The starting design was a helical minibinder of 74 residues, modelled against a helical surface of an N-acetylmannosaminyltransferase from Planctomycetota. Nothing here was measured: the structures and the effects on binding are all computational predictions.

Target sequence: MTDWSRYIELPPPVDVLDMPLAPLDKASLAATAVARAKAGVPTTACYANAHTMNLAWRDDQFRRVLTDSDLLYADGASLVWASRWSRARLPERMTAADYFPLMAAACAEAGVSIFLLGNQPGVVDKAAEVLTRDFPTLRITGKHHGHFDLAQSDRIIEHINSTRPDIVFVGMSSPRQEMWLAEHGHKLTAPVKWCVGALFDYYAGVERRGPVWMCRMGCEWLYRLLMDPVGKWRRYLVGNPVFVFRTLKWAFGRRSVKDGGVGIRTGQMV

Starting binder sequence: SKQRIKELLEEAGKLFTQLLKSGGKNAKEYMDQIIDVLTEIVEEVEDEPDLDPEEWLKMFFAAFRPFFIALANQ

The binder's second helix supplied most of the interface. Its Met31, Ile34, Ile35 and Leu38, joined by Phe16 from the first helix, gathered around the target's Phe245, while Asp32 and Glu46 formed salt bridges with target Lys249 and Arg58, respectively. The following loop made backbone hydrogen bonds to target Arg234, and Pro53 and Trp56 of the third helix rested against target Trp233.

The first round tested Met31Ile in the second helix, where the methionine lay against the target's Phe245, Lys249 and Phe252. Compared with the running best, then the starting design, the mutant was predicted to be far worse. It could not be placed reliably on the target. Isoleucine is shorter and branches beside the backbone, so it may have lacked the reach to lie along these residues.

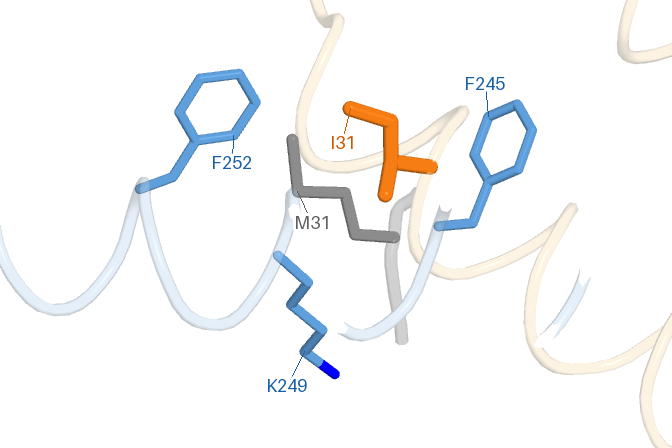
Met31Ile beside target Phe245, Lys249 and Phe252, with the old side chain in gray, the new one in orange and target residues in blue. In every panel, a dashed line is a polar contact in that particular model; the text counts only contacts that most of the models share.

The second round exchanged the same methionine for leucine, which branches one carbon farther out. With Met31Leu, computed binding came out far weaker than for the running best. Again no dependable arrangement emerged. Since leucine is both hydrophobic and comfortable in a helix, the two results together suggested that the site depended on methionine's long, flexible, unbranched shape.

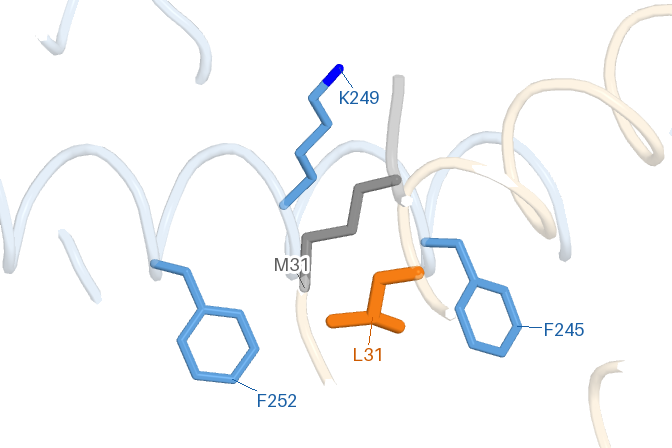
Met31Leu with target Phe245, Lys249 and Phe252.

Round three tried Ile34Glu, replacing another second-helix residue that touched target Phe245. Binding dropped, according to the model. The glutamate still lay against the ring, but a carboxylate is costly to withdraw from water, and a phenyl group probably offered little in return. Ile34 was kept.

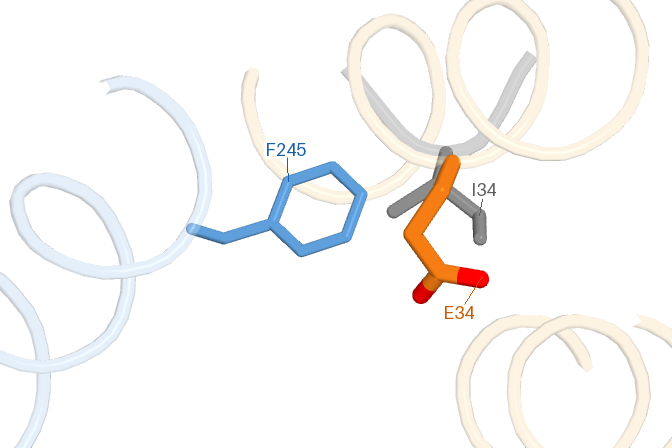
Ile34Glu next to target Phe245.

In round four, Asp52Thr altered the loop residue just ahead of the third helix, where the aspartate only grazed target Trp233. Once the binder acquired this mutation, the complex was predicted to be far more stable, and the variant became the running best. The threonine was just as peripheral, and the contacts changed elsewhere: binder Thr39 met target Trp57, binder Glu43 formed a salt bridge with target Arg58, and binder Ile35 left target Arg246. An altered loop may have adjusted the seating of the second helix, but the local contacts did not explain so large a gain.

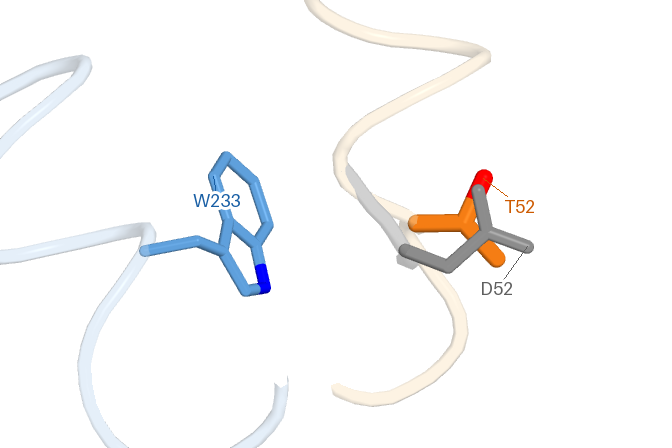
Asp52Thr near target Trp233.

Round five added Thr39Leu to this background, at the second-helix position that now touched target Trp57. The binder bearing it was expected to hold the target far less well than the running best, and Thr39 stayed. The leucine contacted target Trp57 and Arg58, and binder Ile35 also reached that tryptophan, while the salt bridge from binder Glu43 to the arginine disappeared. A larger, wholly nonpolar side chain may have crowded a charged region better served by a small polar one. Additional contact was no guarantee of a better fit.

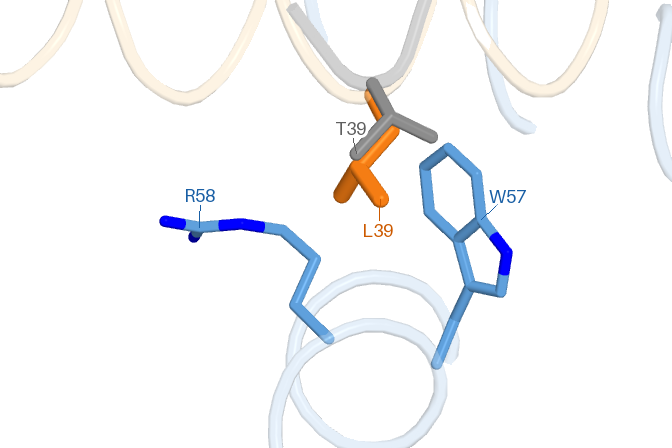
Thr39Leu with target Trp57 and Arg58.

Round six moved to the third helix with Leu57Tyr, at a binder leucine that leaned on target Leu237. Set against the running best, the prediction was far worse, and the mutation was dropped. No trustworthy model of the complex was obtained, so it could only be inferred that the rigid ring and its hydroxyl disturbed either the interface or the binder's own packing.

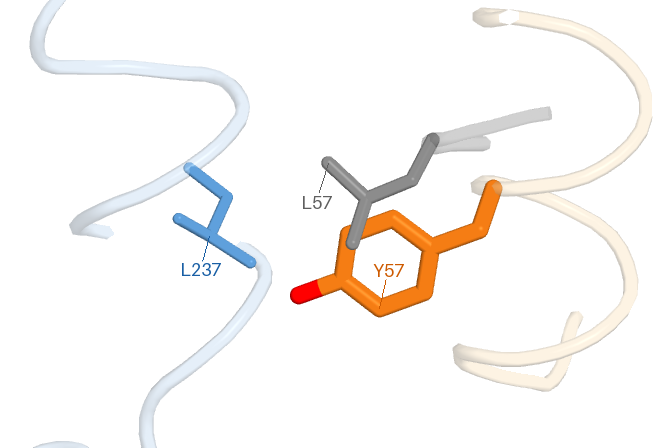
Leu57Tyr beside target Leu237.

The seventh round concerned binder Asp32, the salt-bridge partner of target Lys249. With Asp32Ala, predicted binding was far weaker than for the running best, so the aspartate remained. The mutant had no well-defined position on the target. Alanine favors helices but cannot pair with lysine, which suggested that the charge pair helped to locate this end of the second helix.

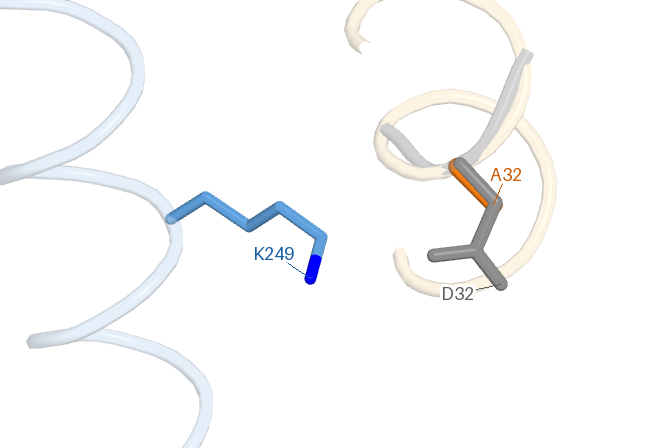
Asp32Ala with target Lys249.

Pro53Ala was tried in round eight, at the start of the third helix, where the proline sat against target Trp233. Modelled binding held about steady, and the mutation was not carried forward. Alanine touched the same tryptophan, so a small nonpolar group seemed sufficient. The bridge between binder Glu43 and target Arg58 was lost here too, which argued that its loss alone did not account for the Thr39Leu result.

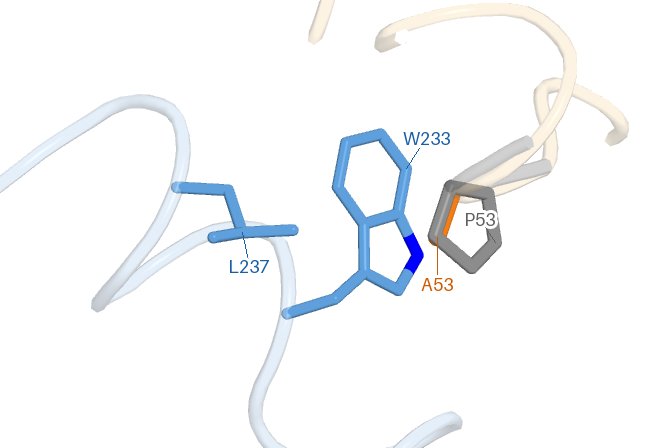
Pro53Ala with target Trp233 and Leu237.

Round nine introduced Val42Glu in the second helix, where the valine rested against target Arg58. With this change in place, the complex was expected to be more stable, and the design carrying both Asp52Thr and Val42Glu became the running best. The glutamate lay along target Arg58 and Val242 and formed salt bridges with both Arg58 and Arg246. Around it, binder Ile35 gained contact with target Trp57 and Arg246, binder Thr39 shifted from that tryptophan to Arg58, and binder Glu43 gave up its bridge. The likely advantage was that glutamate's methylene groups preserved packing while its charge complemented the arginines. At position 34, the same side chain had faced an aromatic ring instead.

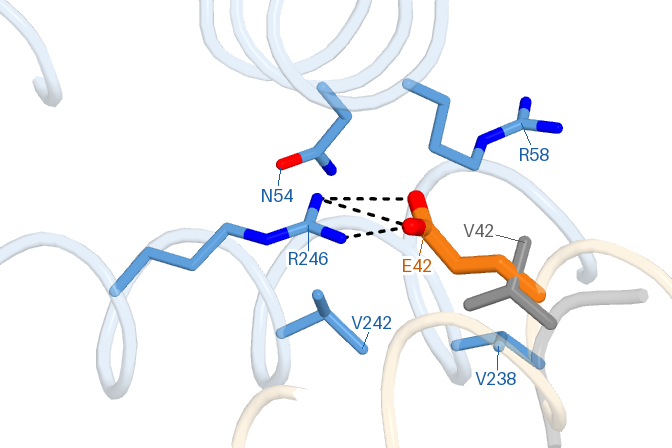
Val42Glu among target Asn54, Arg58, Val238, Val242 and Arg246.

In round ten, Glu46Asp shortened another acidic residue paired with target Arg58. The binder bearing it was predicted to stick about as well as the running best, which kept Glu46. Aspartate maintained the salt bridge, suggesting that charge mattered more than exact length at this position.

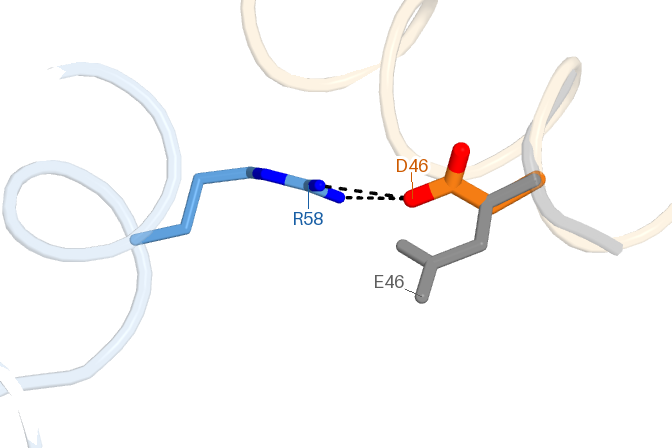
Glu46Asp beside target Arg58.

Round eleven tested Val45Pro near the end of the second helix, where the valine touched target Arg234. Relative to the running best, the computed outcome was far worse, and the valine stayed. Proline made no consistent contact with the target. Binder Glu46 lost its bridge to target Arg58, and binder Glu48 its backbone hydrogen bond to target Arg234. Some new contacts appeared, and even the distant binder Met31 traded target Phe252 for Leu248. Proline lacks the amide hydrogen needed within a helix, so it probably distorted the backbone and shifted the whole binder.

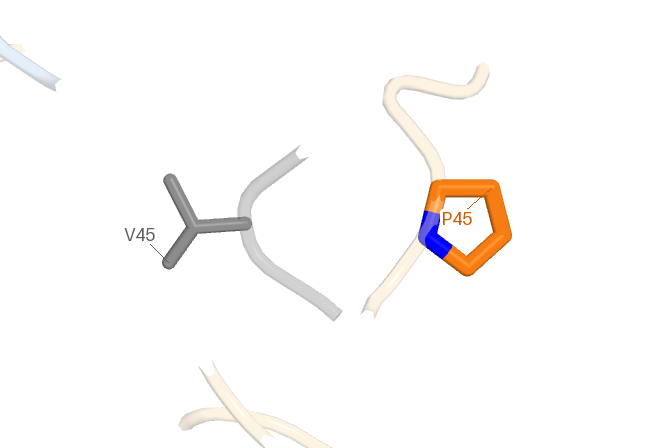
Val45Pro, with the old binder laid over the new pose and no target residue near enough to be drawn.

The twelfth round examined binder Trp56, which lay against target Trp233 and Val238. With Trp56Tyr, predicted binding came out about equal to that of the running best, and the tryptophan was retained. Tyrosine kept both partners, while binder Val45 gained contact with them and a backbone hydrogen bond to target Arg234. A smaller aromatic ring apparently covered this patch adequately.

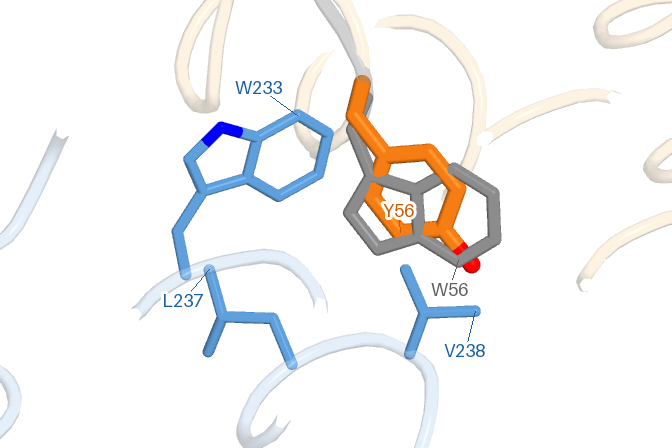
Trp56Tyr with target Trp233, Leu237 and Val238.

Round thirteen tried Leu51Ile in the loop, where the leucine touched target Trp233 and made a backbone hydrogen bond to target Arg234. Binding was essentially unchanged in the model, and Leu51 stayed. Isoleucine still met the tryptophan. The backbone bonds to the arginine from binder positions 49 and 51 were lost, but one appeared from Val45, which may have compensated.

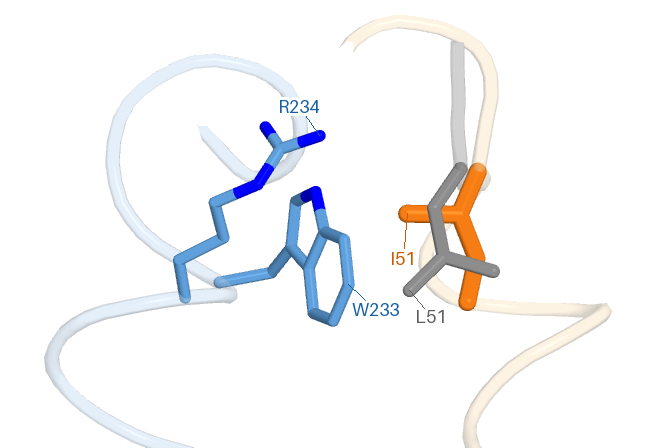
Leu51Ile beside target Trp233 and Arg234.

In round fourteen, Thr52Ser removed a methyl group from the loop threonine that skimmed target Trp233. On acquiring it, the binder was predicted to form a complex about as stable as before, so the running best stood. Serine likewise scarcely reached the tryptophan, and binder Val45 gained a backbone hydrogen bond to target Arg234. The methyl group thus seemed dispensable, and the earlier gain may have come from replacing a charge with a small, neutral, hydroxyl-bearing side chain.

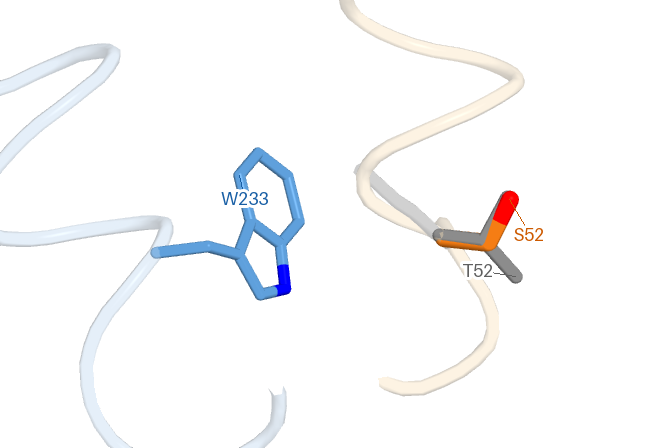
Thr52Ser near target Trp233.

The best design of the series carried Asp52Thr and Val42Glu. It was predicted to bind far better than the starting design, and its interface was modelled with confidence.

Final binder sequence: SKQRIKELLEEAGKLFTQLLKSGGKNAKEYMDQIIDVLTEIEEEVEDEPDLTPEEWLKMFFAAFRPFFIALANQ

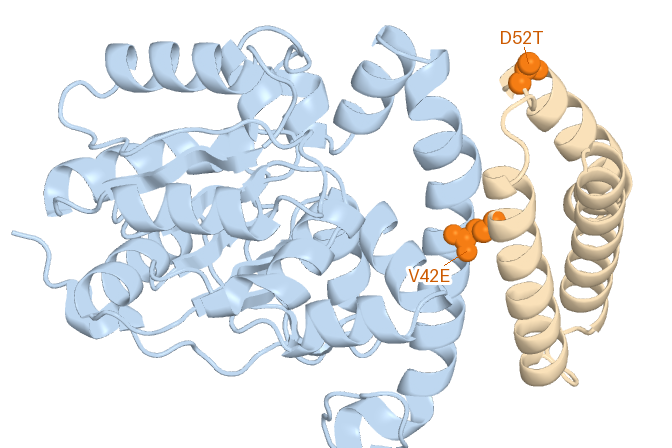
The final complex, with the target in pale blue, the binder in pale orange and the side chains from Asp52Thr and Val42Glu as orange spheres.

Taken together, the predictions favored a binder that surrounded target Phe245 with hydrophobic side chains at positions 16, 31, 34, 35 and 38, with unbranched methionine preferred at 31. They favored acidic residues where the target presented positive charge: aspartate at 32 for Lys249, glutamate at 42 for Arg58 and Arg246, and either acid at 46 for Arg58. The region facing target Trp233 was more tolerant, accepting leucine or isoleucine at binder position 51, proline or alanine at 53, and tryptophan or tyrosine at 56, although threonine or serine was preferable to aspartate at 52. The changes to avoid, by these predictions, were branching at 31, loss of the acid at 32, an acid at 34, a bulkier nonpolar residue at 39, tyrosine at 57, and proline at 45, where the second helix led into the loop that held target Arg234.